# Side-chain choices in a minibinder for a nucleotidyltransferase domain

A proline in one of the target's helices offers its ring as a small nonpolar knob, and side chains from the binder's second helix gather around it. The target is a polymerase beta nucleotidyltransferase domain-containing protein from Desulfovibrionales, and its partner is a 92-residue minibinder. All structures and binding effects described here are computed predictions, not experimental measurements.

Target sequence: MSSSIENNTGSREEHLAVICRQFSISIMYAFGSRAKETLSWLRQEIQEMCASQSDLDIGVLPIPGFYPSPREKVELCIRLEDFFQVSRVDLVILPEAPPFLASRVIQGERLYAADEYQADEYDLYVLRRAGDLMPFHRERLRLLFGEDA

Starting binder: MEEFIERIRKEQEKILKEIREAGANLSKLSYREFYKKRYNIIYRLNEAIWDVRQYQEKHGVVTKELLELLEMSFLLGHEAFILKAQFRKLKQ

Each mutant is built from and compared with the reference, meaning the best design so far.

## 1. p.Tyr39Leu

The p.Tyr39Leu mutant, built from the starting design, is predicted to be much the weaker binder. Tyr39, on binder helix 2, only grazes the target's Val74, yet with leucine the binder has no reliable placement. So light a contact does not explain the loss.

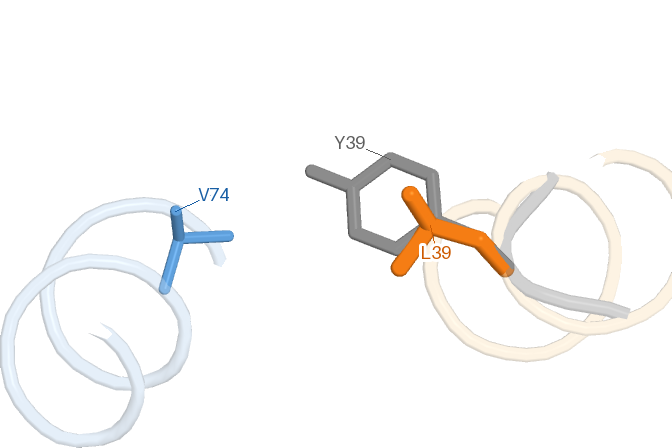
The p.Tyr39Leu mutant laid onto the reference pose near target Val74, with the old side chain gray, the new one orange and the target blue. In every panel, a dashed line is a polar contact in that particular model; the text follows the consensus of the predictions, so the two can differ.

## 2. p.Tyr31Glu

With p.Tyr31Glu in place, the binder is predicted to outbind the reference. On helix 2, tyrosine's packing against target Gln53 gives way to a salt bridge between glutamate and target Arg88. The binder's Tyr35 also gains packing and a hydrogen bond with target Asp55. Charge pairing probably drives the improvement, and this mutant becomes the reference.

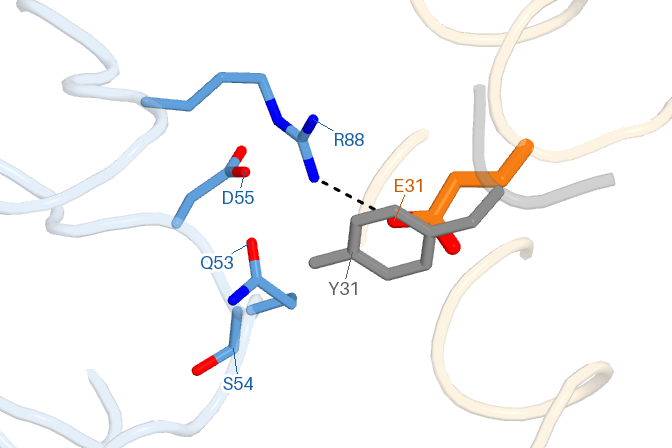
The p.Tyr31Glu change with target Gln53, Ser54, Asp55 and Arg88.

## 3. p.Glu31Gln/p.Glu68Gln

Predicted binding, given p.Glu31Gln/p.Glu68Gln, drops sharply. No dependable complex emerges. Neutral glutamine cannot keep Glu31's salt bridge to target Arg88, while Glu68, on helix 3, has no steady target contact to lose. The bridge is the natural suspect, but the changes are not separated.

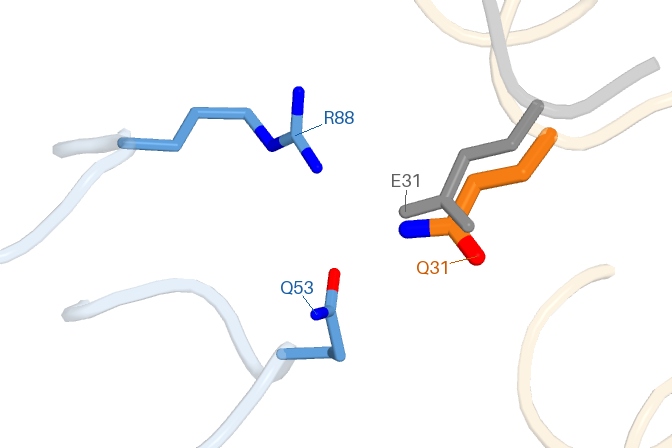
The p.Glu31Gln change with target Gln53 and Arg88.

## 4. p.Tyr43Trp/p.Met72Ile

Consider p.Tyr43Trp/p.Met72Ile. Computed affinity is greatly lowered, and the binding geometry becomes uncertain. In the reference, Tyr43 lies against target Pro70 and Val74, and Met72 on helix 3 meets target Leu144. A larger ring or a branched side chain could fit poorly, and either may be responsible.

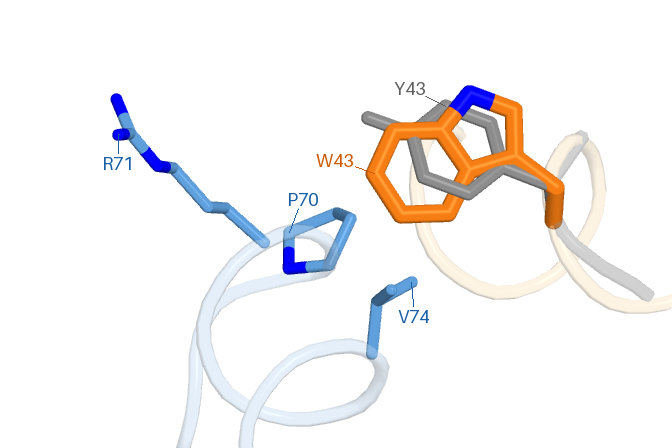
The p.Tyr43Trp change laid onto the reference pose, with target Pro70, Arg71 and Val74.

## 5. p.Tyr35Gln/p.Tyr43Ala

The p.Tyr35Gln/p.Tyr43Ala mutant is modelled as a far weaker binder, without a settled position on the target. Helix 2 gives up the ring that meets target Asp55 and Arg88, along with the ring covering target Pro70 and Val74. Lost aromatic packing is a plausible cause, though each change's share is unknown.

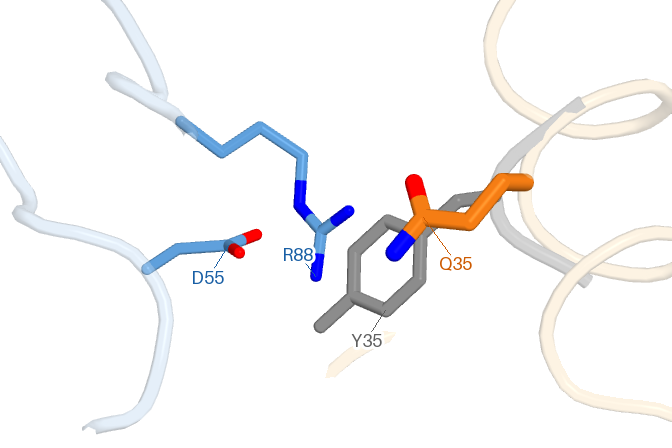
The p.Tyr35Gln change with target Asp55 and Arg88.

## 6. p.Asn46Leu

With p.Asn46Leu in place, the binder is expected to fall far short of the reference. Asn46, on helix 2, rests on target Pro70 and Lys73 and hydrogen-bonds to the lysine. Leucine is similar in size but cannot accept that bond, which may be why no convincing complex forms.

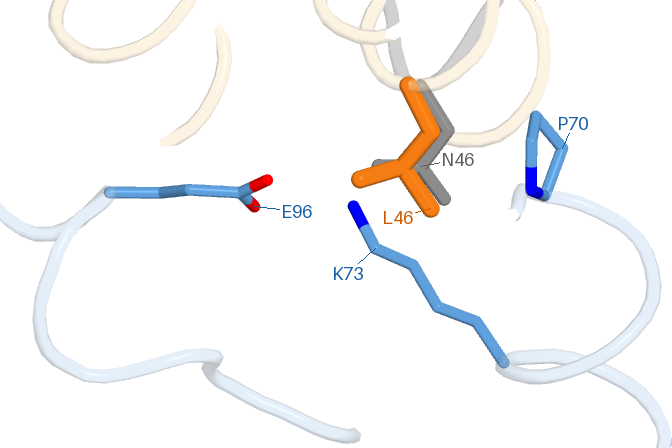
The p.Asn46Leu mutant laid onto the reference pose, with target Pro70, Lys73 and Glu96.

## 7. p.Asn46Asp

Modelled binding, given p.Asn46Asp, rises steeply. Aspartate keeps asparagine's shape and its packing on target Pro70 and Lys73, while the hydrogen bond to the lysine becomes a salt bridge. That attraction apparently outweighs the like charge of nearby target Glu96. This mutant becomes the reference.

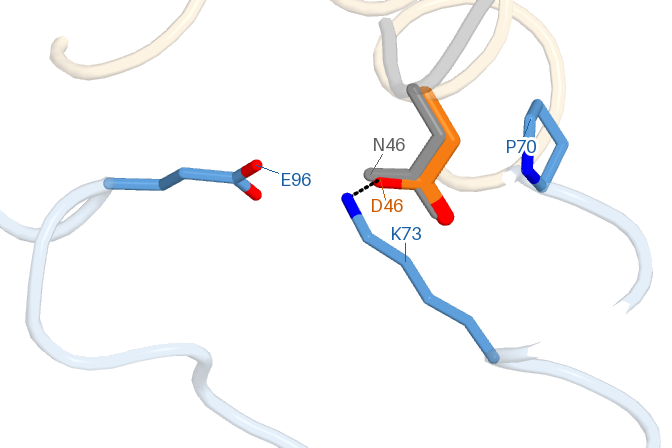
The p.Asn46Asp change with target Pro70, Lys73 and Glu96.

## 8. p.Tyr39Trp/p.Asp46Ser

Consider p.Tyr39Trp/p.Asp46Ser. Predicted affinity is about level, so the reference stands. Ser46 trades the salt bridge with target Lys73 for a hydrogen bond, while Trp39 reaches target Val74, which Tyr39 does not steadily touch. The binder's Ile49 and Trp50 also gain contact with target Tyr67. Added packing may offset the lost charge pair.

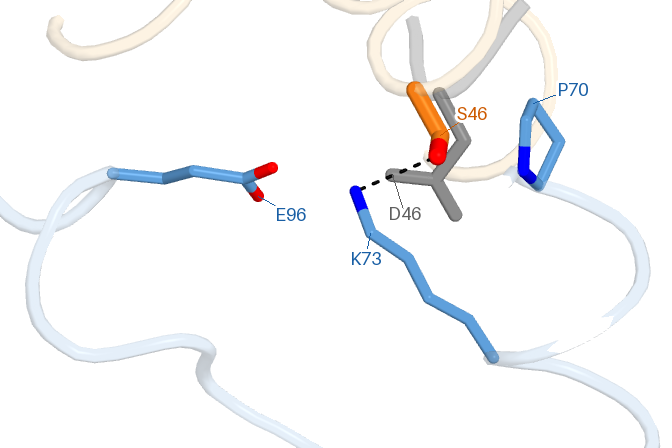
The p.Asp46Ser change with target Pro70, Lys73 and Glu96.

## 9. p.Ile49Lys

The p.Ile49Lys mutant is predicted to bind far more weakly. Like isoleucine, this helix 2 lysine lies against target Glu96, and both it and the binder's Arg53 now form salt bridges there. However, it approaches the positive target Lys73, and the binder's Leu75 leaves target Pro98. Repulsion and lost packing seem to cost more than the bridges return.

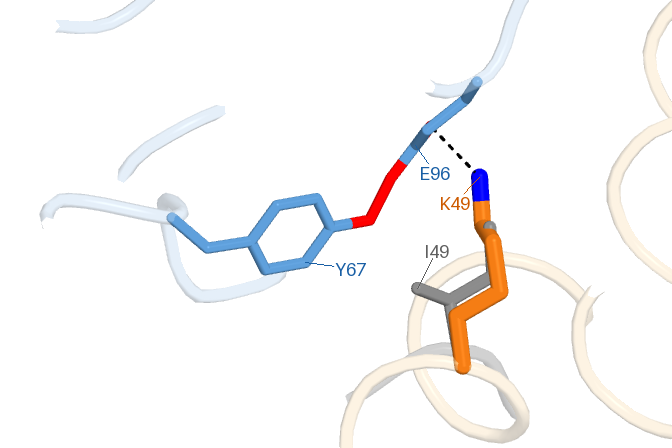
The p.Ile49Lys change with target Tyr67 and Glu96.

## 10. p.Arg53Tyr/p.His78Glu

With p.Arg53Tyr/p.His78Glu in place, the binder is computed to trail the reference badly, and it cannot be placed with confidence. In the reference, Arg53 on helix 2 leans on target Tyr67, and His78 on helix 3 meets target Pro98, Phe100 and Leu101. This pair alone cannot tell us which change does the harm.

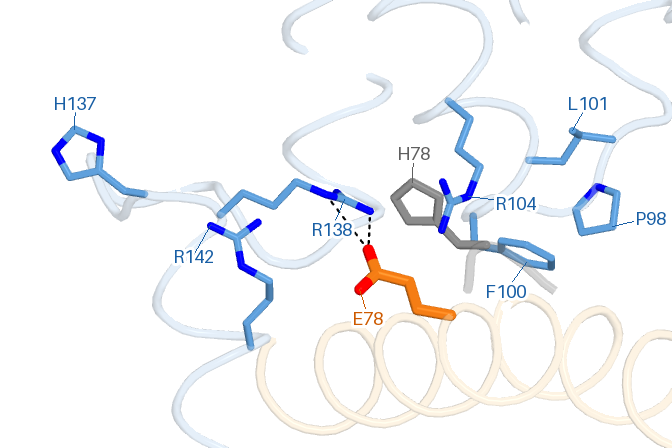
The p.His78Glu change among target residues including Pro98, Phe100, Leu101 and His137.

## 11. p.Arg53Tyr

Predicted binding, given p.Arg53Tyr alone, drops heavily, again with no trustworthy pose. This change is therefore enough to account for the previous loss. A rigid ring may not lie along target Tyr67 as flexible arginine does, and it also removes a positive charge near target Glu96.

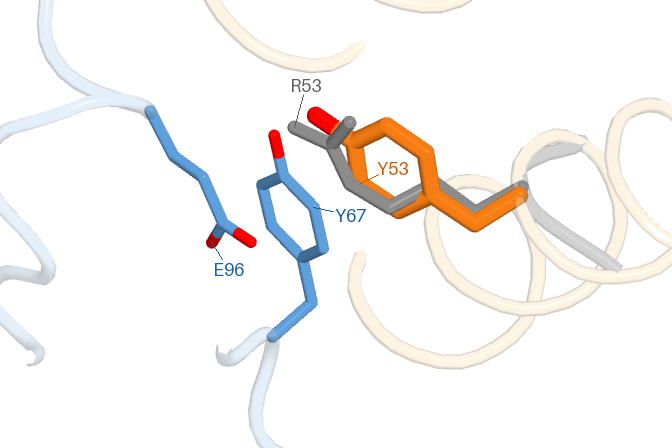
The p.Arg53Tyr mutant laid onto the reference pose, with target Tyr67 and Glu96.

## 12. p.Ala85Met

Consider p.Ala85Met. Modelled affinity is essentially unchanged. Ala85, on helix 3, has no steady target partner, and methionine merely brushes target Arg104. The binder's Arg53 gains a salt bridge to target Glu96 and its Glu71 meets target Leu144, without evident benefit. Alanine stays.

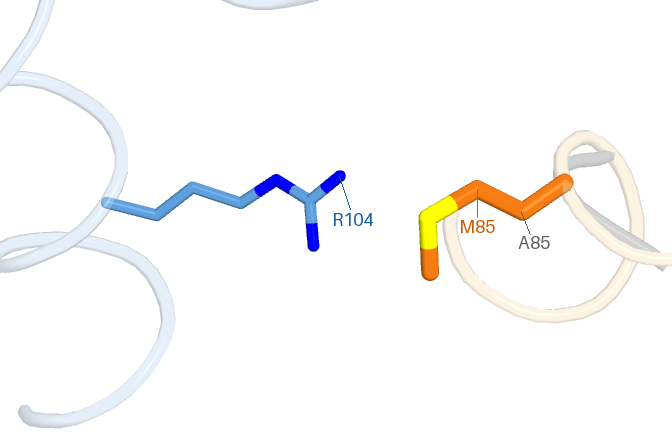
The p.Ala85Met change with target Arg104.

## 13. p.Phe74His

The p.Phe74His mutant is expected to be a much weaker binder. Phe74, on helix 3, presses against target Glu96 and Pro98, whereas histidine leaves the complex poorly defined. Its smaller, more polar ring probably makes an inferior cover for the proline.

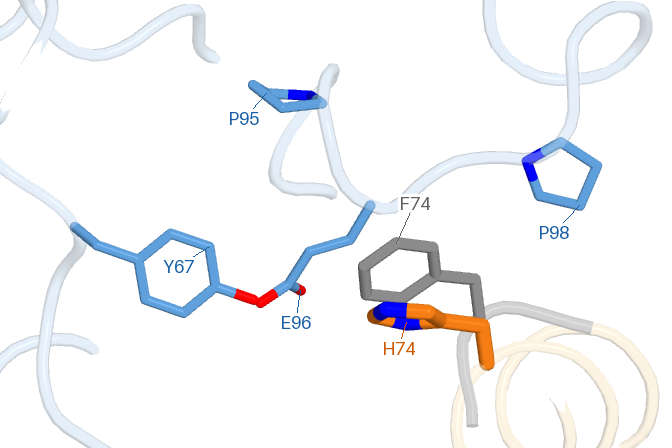
The p.Phe74His change with target Tyr67, Pro95, Glu96 and Pro98.

## 14. p.Leu16Glu

With p.Leu16Glu in place, the binder is predicted to roughly match the reference. Leu16, on helix 1, touches target Phe145, while glutamate only skims target Leu144. The binder also loses Glu71's salt bridge to target Arg140 and Met72's contact with target Leu144. This edge of the interface seems forgiving, but the change is not kept.

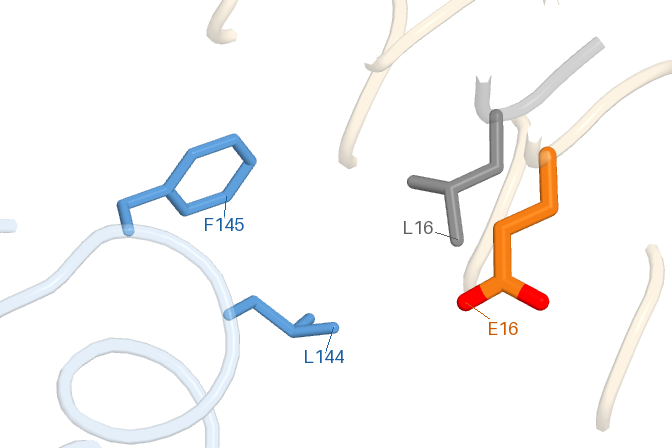
The p.Leu16Glu change with target Leu144 and Phe145.

## 15. p.Leu16Ile

Computed binding, given p.Leu16Ile, stays about level. Isoleucine meets target Phe145 as leucine does, again suggesting an undemanding position. The reference keeps leucine.

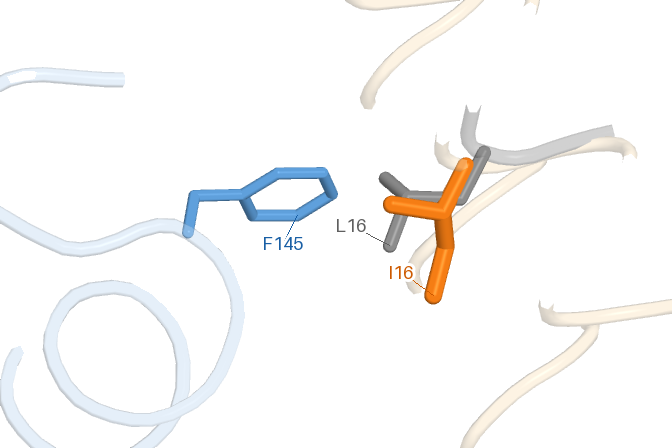
The p.Leu16Ile change with target Phe145.

## 16. p.Ile49Val

Consider p.Ile49Val. Predicted affinity is lowered. The shorter side chain contacts target Tyr67 instead of Glu96, and the binder's Trp50 joins it there. Elsewhere, the binder's Arg88 nears the like-charged Arg88 of the target. Taken with the lysine result, this suggests that position 49 needs reach without positive charge.

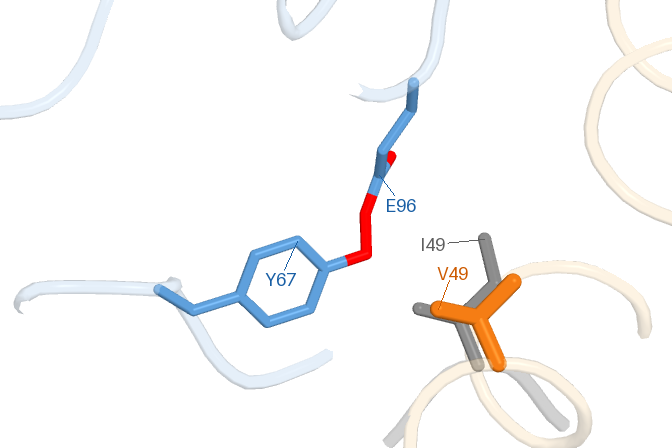
The p.Ile49Val change with target Tyr67 and Glu96.

## 17. p.Met72Gly/p.His78Glu

The p.Met72Gly/p.His78Glu mutant is predicted to be the stronger binder, and it becomes the reference. Glu78 retains histidine's packing and adds hydrogen bonds to target His137 and the backbone of target Leu101, a role that suits a carboxylate. Gly72 largely gives up methionine's contact with target Leu144 and Phe145, while the binder's Glu68 and Glu71 settle against that leucine. The binder's Arg88 also gains a salt bridge to target Asp55. The hydrogen bonds are an attractive explanation, but neither change is tested alone.

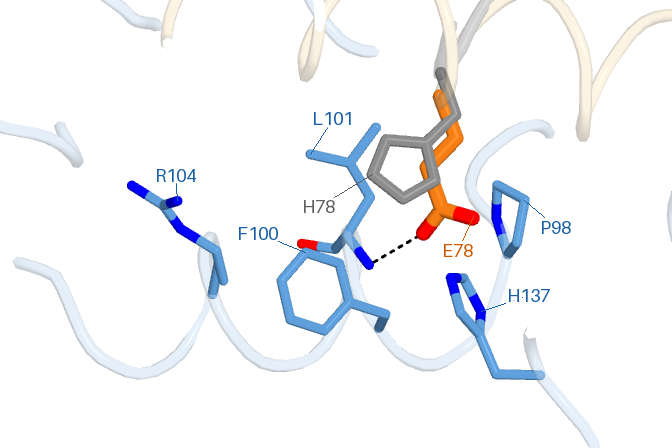
The p.His78Glu change with target Pro98, Phe100, Leu101, Arg104 and His137.

## The final design and what the target favors

The best design overall carries p.Tyr31Glu/p.Asn46Asp/p.Met72Gly/p.His78Glu. It is predicted to bind far better than the start, with a confidently modelled interface.

Final binder: MEEFIERIRKEQEKILKEIREAGANLSKLSEREFYKKRYNIIYRLDEAIWDVRQYQEKHGVVTKELLELLEGSFLLGEEAFILKAQFRKLKQ

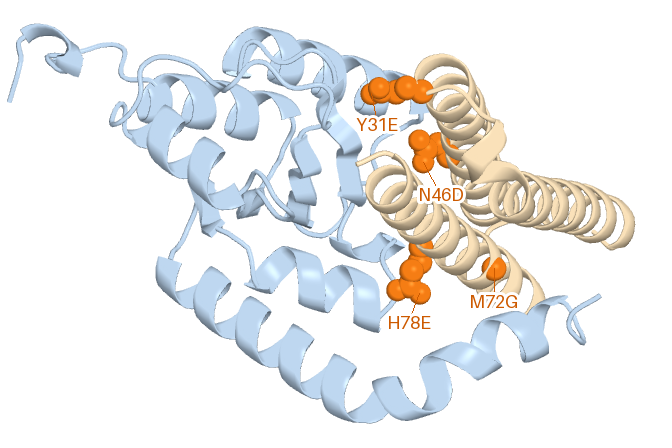
The final complex, with the target pale blue, the binder pale orange and side chains that differ from the start as orange spheres.

The predictions favor a binder that grips through helices 2 and 3 and places acids opposite the target's bases: Asp46 at target Lys73, and Glu31 at target Arg88. They also favor Glu78 near target Leu101 and His137, at least when paired with Gly72. The binder's Arg38 and Lys84 form modelled salt bridges with target aspartates, although no mutant tests them.

For packing, the predictions favor keeping the binder's Ile49, Arg53 and Phe74, an aromatic ring at position 39 and, less certainly, Tyr35 and Tyr43. Positions 16 and 85 tolerate the changes tried. The predictions argue against leucine at 39 or 46, valine at 49, tyrosine at 53 and histidine at 74. They also disfavor lysine at 49, where reaching the target's Glu96 brings a positive charge close to its Lys73.